# A nanobody against the helix and strand surface of NADP-reducing hydrogenase subunit B

The surface that the binder covers consists of a helix and a neighbouring strand in subunit B of an NADP-reducing hydrogenase from Bacillota. Hydrophobic side chains lie between the two elements, charged residues line the helix, and the strand offers backbone groups for hydrogen bonding. The binder is a nanobody of 123 residues. All structures and binding effects described here are predicted by computation, and none has been measured.

Target sequence: MRTLEDLNKLRDKLQAEISIRERKQEITVNVSMGTCGIAAGARETMKTLIEEISSKNIKDIALTQTGCLGACQQEPLVQIQKGGEKVTYINVDQEKARQIVNRHLLEGKVIEQWTKPEE

Starting nanobody sequence: QVQLVETGGGLVQAGGSLRLSCAASGSTSGIAVMGWFRQAPGKEREFVATITIINGLRYYADSVKGRFTISRDNGKNMVYLQMHSLKPEDTAIYYCAADDSPTAIEEHEFAYWGQGTQVTVSS

Here is the predicted structure of the unmutated complex.
């Protein structure tokens, strides 16, 4: 054992490398936060997602925001991506956000009736 | 009383990398979220990234996703911002911020602020 400083430096380096690798493996949740989305409640949707994910202690999730996705009547949009699979939910209010966390993020079950129509 | 101290700023060429650190001290047991904001000359301070303390939920501005990674060290009350593929547009004073609510996401919702560290990206 050389020093506690040497061990701390090694730990910090390894933790950073693990975080980079885990980011590549994690679930990404994206919320549309353009003008239309914000007017339709996207900030409240975002805060509800944060609150529910935190209270359920769900790990390995990265949350992002984007601008307008071109479909104001469908906002707020919430997109969930893991690996190559992407699911887009439309008109996501606070209650839908809670259900998406509990069913999709925790149980892995897509809520098909709320997904964006194909076209 | 919470004190936040940023380190790691500096001058870097475009395309380069830099790592910022934020150390929290004082009465830190109530802190639920920590993160980074930045202010370019003549612009308002803008959100960059946050991380919740309990479960490590990371939240990124669209302009930095894929290039910046926020992380934390649970044992040291340390938060890091790893920046890759830096652009001249990333030039700003970077501020560490923290709050007792994990849902804090906008500037006015954060109770604690550091003094800032300068990041300059030359072309």
């Amino acid at each position: 054992m050389r020093t506690l400083e040497d061990l701390n430096k090694l730990r910090d380096k390894l933790q950073a490398e693990i975080s980079i690798r885990e980011r590549k493996q994690e679930i990404t949740v994206n919320v549309s936060m353009g003008t239309c989305g914000i007017a339709a409640g996207a900030r409240e949707t975002m805060k509800t997602l944060i609150e529910e994910i935190s209270s359920k202690n769900i790990k390995d999730i990265a949350l992002t925001q984007t601008g307008c996705l071109g479909a104001c009547q469908q906002e707020p949009l919430v997109q969930i991506q893991k690996g190559g699979e992407k699911v887009t939910y439309i008109n996501v209010d606070q209650e839908k956000a809670r259900q998406i966390v509990n069913r999709h993020l925790l149980e892995g079950k897509v809520i098909e009736q709320w997904t964006k129509p194909e076209e | 009383q919470v004190q936040l101290v940023e380190t790691g700023g500096g001058l870097v060429q475009a395309g380069g990398s830099l790592r910022l650190s934020c150390a929290a001290s004082g009465s830190t047991s109530g802190i639920a979220v920590m993160g980074w904001f930045r202010q370019a000359p003549g612009k308002e301070r803008e959100f960059v990234a946050t991380i919740t303390i309990i479960n490590g939920l990371r939240y990124y501005a669209d302009s930095v996703k894929g290039r910046f990674t926020i992380s934390r060290d649970n044992g040291k009350n340390m938060v890091y911002l790893q920046m890759h593929s830096l652009k001249p547009e990333d030039t700003a004073i970077y501020y560490c911020a923290a709050d007792d609510s994990p849902t804090a996401i906008e500037e006015h919702e954060f109770a604690y602020w550091g003094q800032g560290t300068q990041v300059t990206v030359s072309s």

Residues are numbered sequentially along each chain, without an antibody numbering scheme. In the starting model, the binder's CDR2 places Leu57 against target Ile50, Ile53, Ile61 and Leu63, while binder Arg58 and framework Tyr60 pair with the backbone of target Leu63. CDR3 lies on the helix, where binder Glu106 and Glu109 form salt bridges with target Arg43 and Lys47, respectively. Each round applies one or two swaps to the parent sequence, meaning the best design so far.

## The CDR2 and CDR3 contact patches

In round 1, swapping Tyr59Thr+Thr103His into the parent sequence impairs predicted binding. Binder Tyr59 in CDR2 lies across target Met46, Leu63, Thr64 and Gln65 and hydrogen-bonds to the last, whereas the smaller threonine reaches only Leu63. In CDR3, Thr103 touches target Lys47, Ile50 and Glu51, of which histidine retains only Ile50. Binder Phe47 gains a contact with target Gln65, but both swapped positions lose packing, so either could be responsible. The pair is discarded.

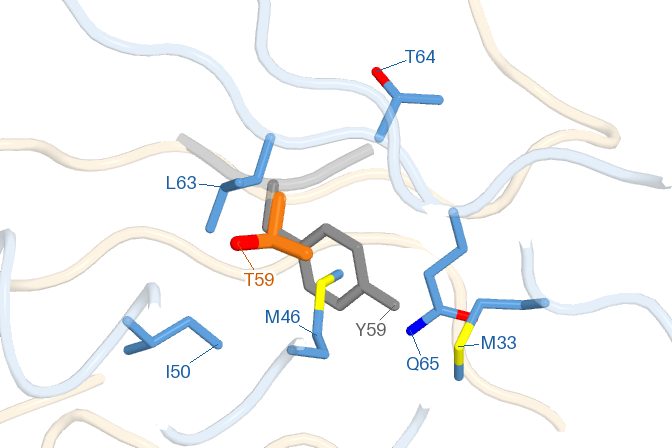
Tyr59Thr, with the old side chain in gray, the new one in orange, and target residues including Met46, Leu63, Thr64 and Gln65 in blue. Only one of the repeated predictions is pictured each time, with dashes for its possible hydrogen bonds; the text follows the consensus of the predictions, so the two can differ.

As for Pro102Asp in round 2, the binder is predicted to bind about as well as before. This CDR3 proline only grazes target Ile50. Aspartate adds a hydrogen bond to target Ser54, but the adjacent binder Thr103 loses its packing against target Ile50. The two effects may cancel, and Pro102 stays.

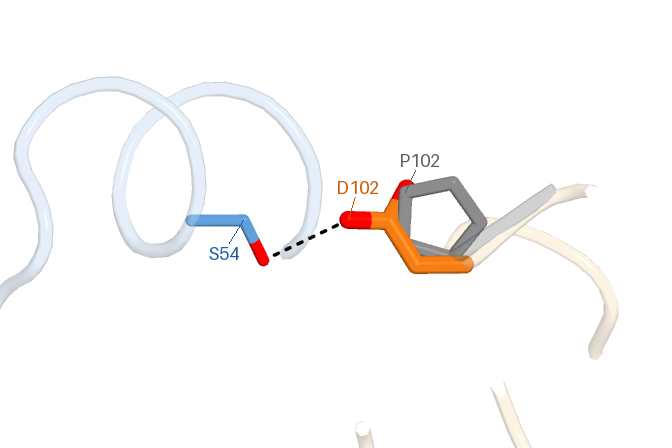
Pro102Asp beside target Ser54.

Round 3 tests the mutant Asn55Leu+Tyr59Asn, and its predicted binding is greatly diminished. In the parent sequence, CDR2 Asn55 hydrogen-bonds to the backbone of target Ile53 and Ile58, around the end of the helix. A leucine side chain cannot make those bonds, and asparagine at binder position 59 lacks the broad surface of tyrosine. The variant cannot be placed reliably on the target, so these explanations remain inferences. Neither swap is kept.

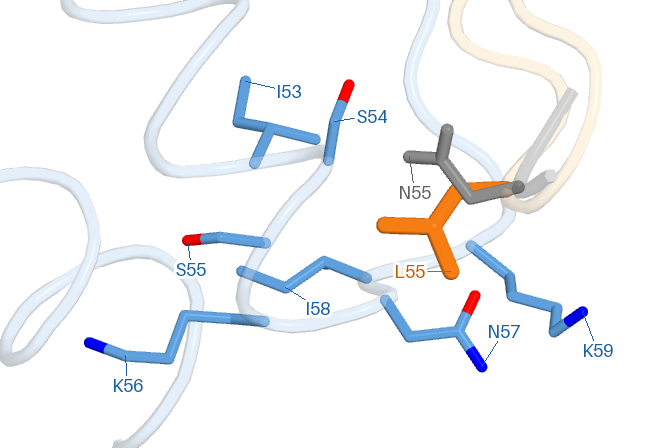
Asn55Leu laid onto the earlier design's pose, near target Ile53, Ser54, Asn57 and Ile58.

In terms of modelled binding, Leu57Phe+Tyr59Trp in round 4 is a large step backward from the parent sequence. Both swaps enlarge CDR2 side chains that already fit against the target, Leu57 among the aliphatic residues between helix and strand, and Tyr59 mostly along the strand. Crowding is a plausible cause, although no dependable binding geometry emerges and neither swap can be singled out. The parent sequence is unchanged.

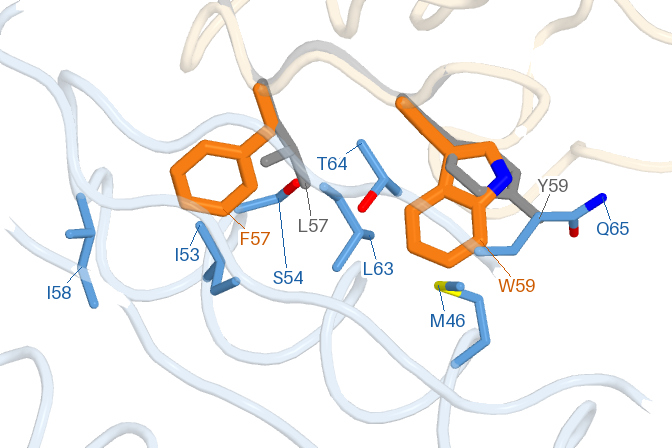
Leu57Phe+Tyr59Trp laid onto the earlier design's pose, with target residues including Met46, Ile53, Leu63 and Gln65.

## The helix ends and the strand edge

In round 5, the Ile54Arg+Glu106Asp variant is expected to bind the target more tightly than the parent sequence. Binder position 54 sits at the rim of the interface. Isoleucine there brushes target Asn57 and Lys59, and arginine extends this faint contact to target Ser54 and Ser55. At the other end of the helix, binder Asp106 preserves the salt bridge to target Arg43 with a shorter side chain. These small differences do not clearly explain the gain, which belongs to the pair. Both swaps enter the parent sequence.

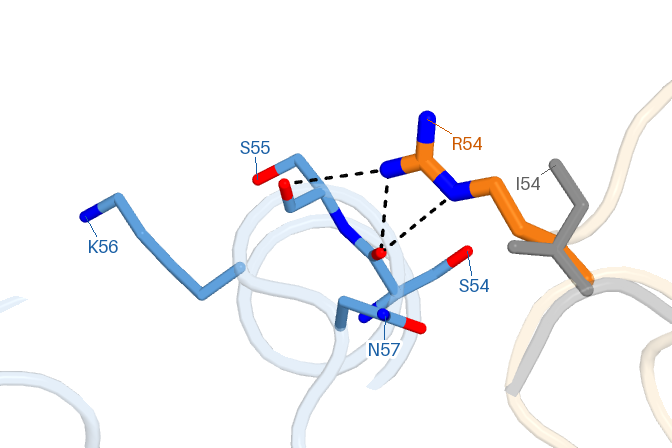
Ile54Arg near target Ser54, Ser55, Lys56 and Asn57.

Introduced into this new parent sequence in round 6, Arg58Pro boosts predicted binding. The starting salt bridge from binder Arg58 to target Glu26 is already absent from the parent model, leaving the arginine with only its backbone hydrogen bond to target Leu63. Proline, whose carbonyl can still accept such a bond, keeps it and adds packing against target Ala62. Binder Tyr60 gains a backbone bond to target Gln65, while binder Asn55 exchanges its bonds to the target backbone for one to target Ser54. The proline ring may hold CDR2 in a shape suited to strand pairing, and it is carried forward.

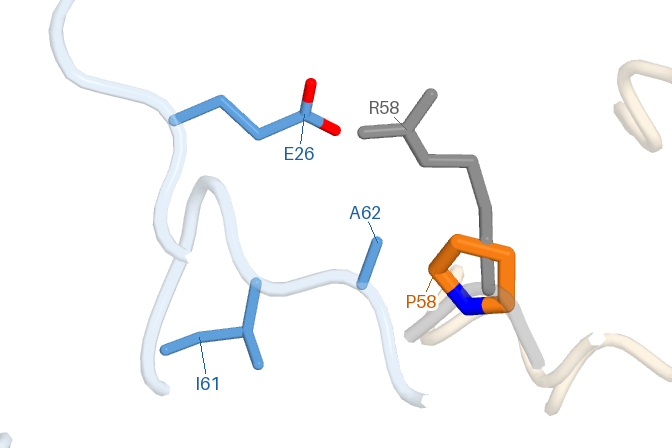
Arg58Pro with target Glu26, Ile61 and Ala62.

With Leu57Ile in round 7, the binder ends up binding worse in the prediction. Isoleucine keeps target Ile53 and Leu63 and picks up Ser54, but loses Ile50 and Ile61. Because the two isomers share size and hydrophobic character, this single swap points to shape: branching closer to the backbone probably fills the space between helix and strand less well. Leu57 is retained.

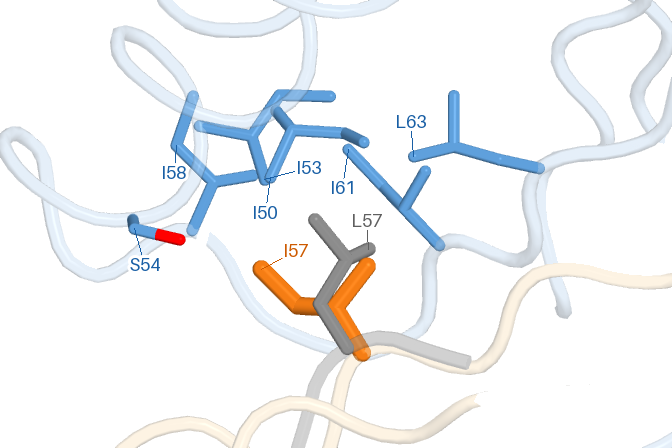
Leu57Ile among target Ile50, Ile53, Ser54, Ile58, Ile61 and Leu63.

Round 8 gives the mutant Gly56Ser, with computed binding preserved. Neither residue at this CDR2 position makes a lasting contact with the target, which may explain why the added hydroxyl matters little. The neighbouring binder Asn55 recovers a bond to the backbone of target Ile53 and a contact with target Asn57, without evident benefit. The parent sequence keeps glycine.

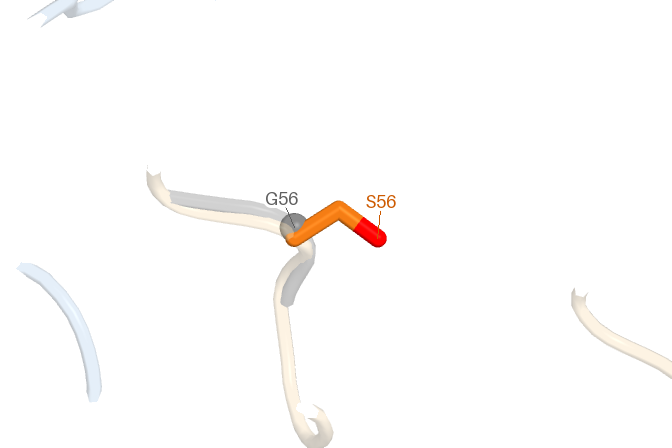
Gly56Ser, with no target residue close enough to be drawn.

For predicted binding, Asn55Gly+Pro58Asn in round 9 is a major setback relative to the parent sequence. Glycine gives up the hydrogen bond and packing with target Ser54 and only skims target Asn57 and Lys59. Binder Asn58 maintains the backbone bond to target Leu63 but loses the contact with Ala62. Both swaps also allow more backbone freedom, so a looser CDR2 may compound the lost contacts. Neither is adopted.

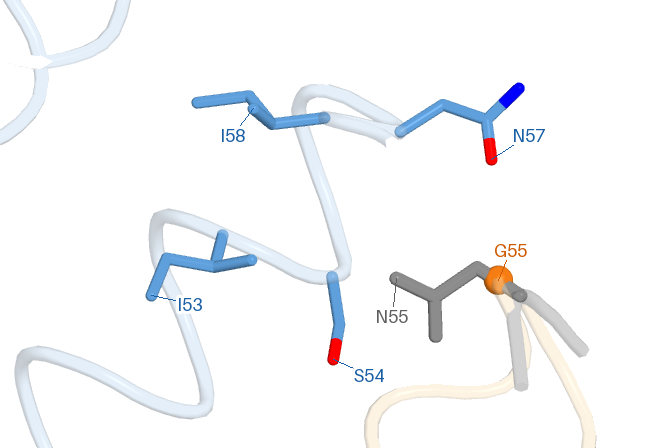
Asn55Gly near target Ile53, Ser54, Asn57 and Ile58.

## The hydrophobic seam and its polar borders

In round 10, the Tyr59Ile+Asp106Arg variant is expected to bind about as tightly as the parent sequence. Isoleucine relinquishes the tyrosine's contacts with target Met46, Thr64 and Gln65, but keeps Leu63 and adds Ile50, in the hydrophobic seam between helix and strand. Binder Arg106 still rests against target Arg43, though two positive charges now stand where there was a salt bridge. A favorable swap may be masking an unfavorable one, or both may be nearly neutral. The pair is not carried forward.

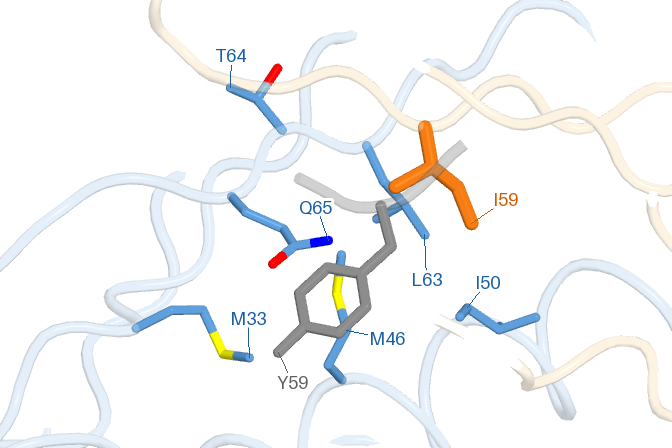
Tyr59Ile with target Met33, Met46, Ile50, Leu63, Thr64 and Gln65.

Swapped into the parent sequence in round 11, Leu57Val+Pro102Tyr severely impairs modelled binding. The nanobody adopts a different pose, in which Val57 touches target Gly84, and Tyr102 lies against target Lys82, Glu85, His104, Gly108 and Val110 and forms hydrogen bonds there. Valine may be too short for the original seam, or tyrosine too bulky beside the helix. An extensive set of new contacts is thus no guarantee of a better design, and the variant is set aside.

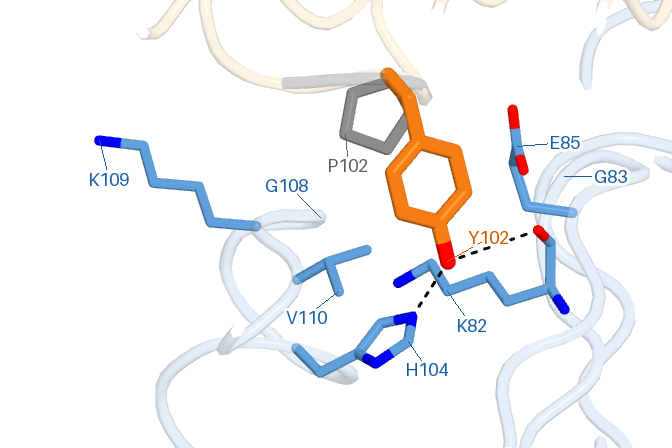
Pro102Tyr with the old binder laid onto the new pose, near target Lys82, Glu85, His104, Gly108 and Val110.

As for Asn55Asp+Tyr59Ile in round 12, the binder is predicted to end up binding better. Aspartate hydrogen-bonds to and rests against target Ser54, just as asparagine does. Binder Ile59 again spans target Ile50 and Leu63, while framework Lys65 loses its contact with target Thr64. One reading, consistent with round 10, is that isoleucine reinforces the hydrophobic cluster around binder Leu57 and that the charge reversal in that round hides the benefit. Neither swap is tested alone, however, and both join the parent sequence.

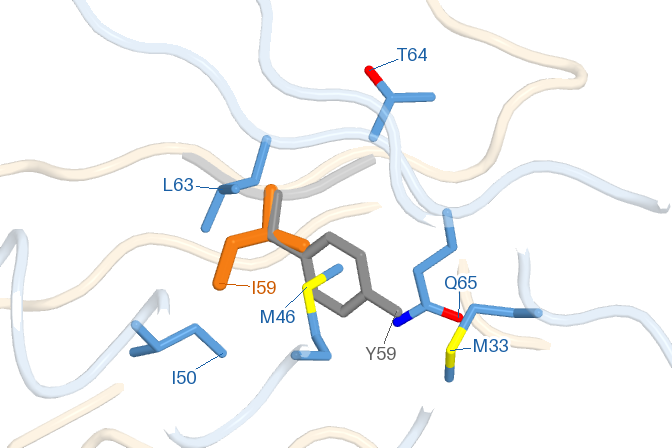
Tyr59Ile beside target Ile50 and Leu63, with Met33, Met46, Thr64 and Gln65 of the target also drawn.

The mutant of round 13 is Leu57Trp, and its predicted binding is sharply diminished. No trustworthy pose is found for it. Leucine fits among target Ile50, Ile53, Ile61 and Leu63, and the much larger indole probably cannot do so without disturbing the adjacent backbone pairing. This time the loss can be assigned to binder position 57 alone, which remains leucine.

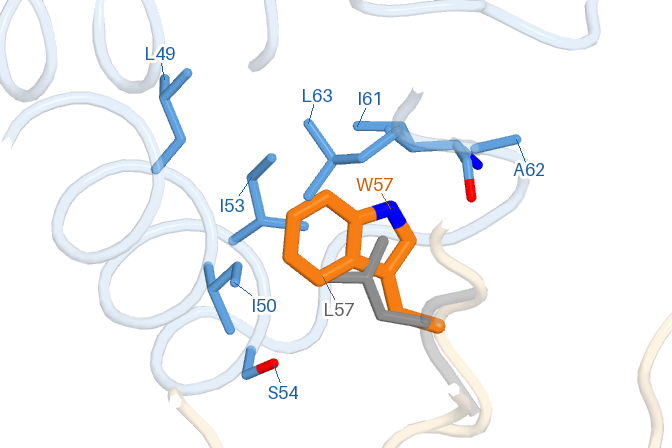
Leu57Trp laid onto the earlier design's pose, among target residues including Ile50, Ile53, Ile61 and Leu63.

In terms of computed binding, Asp55Ser in round 14 is neither a gain nor a loss. Serine reproduces both the hydrogen bond and the packing with target Ser54. This suggests that a small polar side chain suffices at binder position 55 and that its negative charge is dispensable. Asp55 stays in the parent sequence.

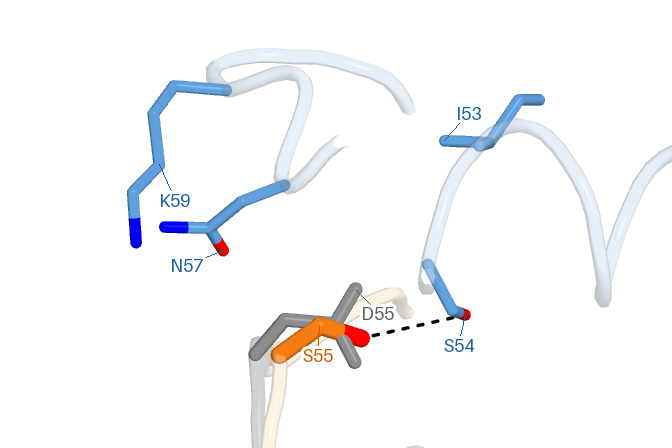
Asp55Ser near target Ile53, Ser54, Asn57 and Lys59.

In round 15, the Leu57Lys+Pro58Phe variant is expected to bind far less tightly than the parent sequence. Its position on the target is too uncertain for contacts to be assigned. In the parent geometry, lysine would bring a charge into the hydrophobic seam, and phenylalanine would replace the compact ring against target Ala62 with a bulky one. Either could be disruptive, and both are rejected.

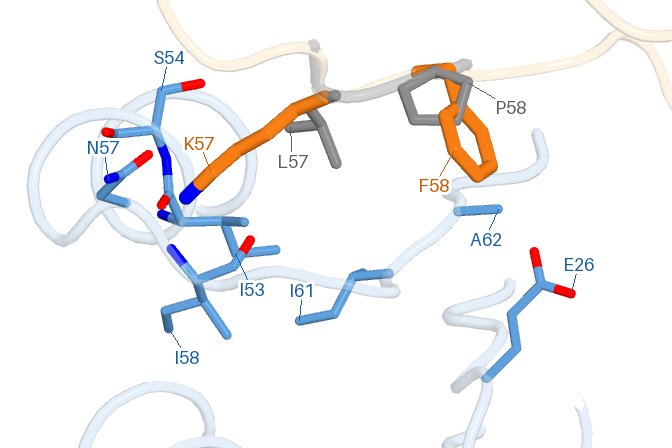
Leu57Lys+Pro58Phe laid onto the earlier design's pose, with target residues including Glu26, Ile53, Ile61 and Ala62.

## The interface as a whole

The best design is the one from round 12, which carries Ile54Arg+Asn55Asp+Arg58Pro+Tyr59Ile+Glu106Asp. It is predicted to bind far better than the starting nanobody, and its interface is modelled with confidence.

Final nanobody sequence: QVQLVETGGGLVQAGGSLRLSCAASGSTSGIAVMGWFRQAPGKEREFVATITIRDGLPIYADSVKGRFTISRDNGKNMVYLQMHSLKPEDTAIYYCAADDSPTAIDEHEFAYWGQGTQVTVSS

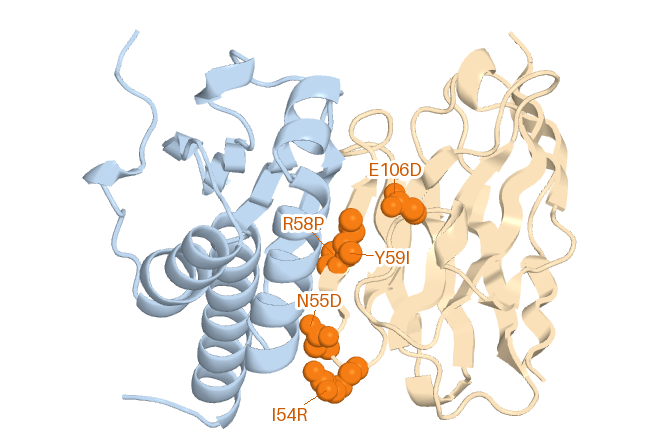
The whole final complex, with the target in pale blue, the binder in pale orange, and side chains that differ from the start as orange spheres.

The predictions favor a binder that fills the hydrophobic seam while pairing with the target strand. Binder position 57 is best served by leucine, set against target Ile50, Ile53, Ile61 and Leu63. Proline is favored at binder position 58, where it covers target Ala62 and, together with framework Tyr60 and Asp62, provides backbone bonds to target Leu63 and Gln65. Binder position 59 accommodates isoleucine or tyrosine, with isoleucine in the best design. Threonine, asparagine and tryptophan appear there only in poorer double swaps.

At the borders, the models favor a small hydrogen-bonding residue at binder position 55, facing target Ser54. CDR3 covers the helix with Thr103 and Ile105, and its acidic Asp106 and Glu109 meet target Arg43 and Lys47, although the value of these salt bridges is never isolated. Binder Arg54 is supported only as part of a pair, and Ser56 and Asp102 are tolerated without gain. The predictions argue against stripping CDR2 of both its polar contact at position 55 and its proline, and most consistently against replacing Leu57, since every variant with a beta-branched, aromatic or charged residue there fares worse.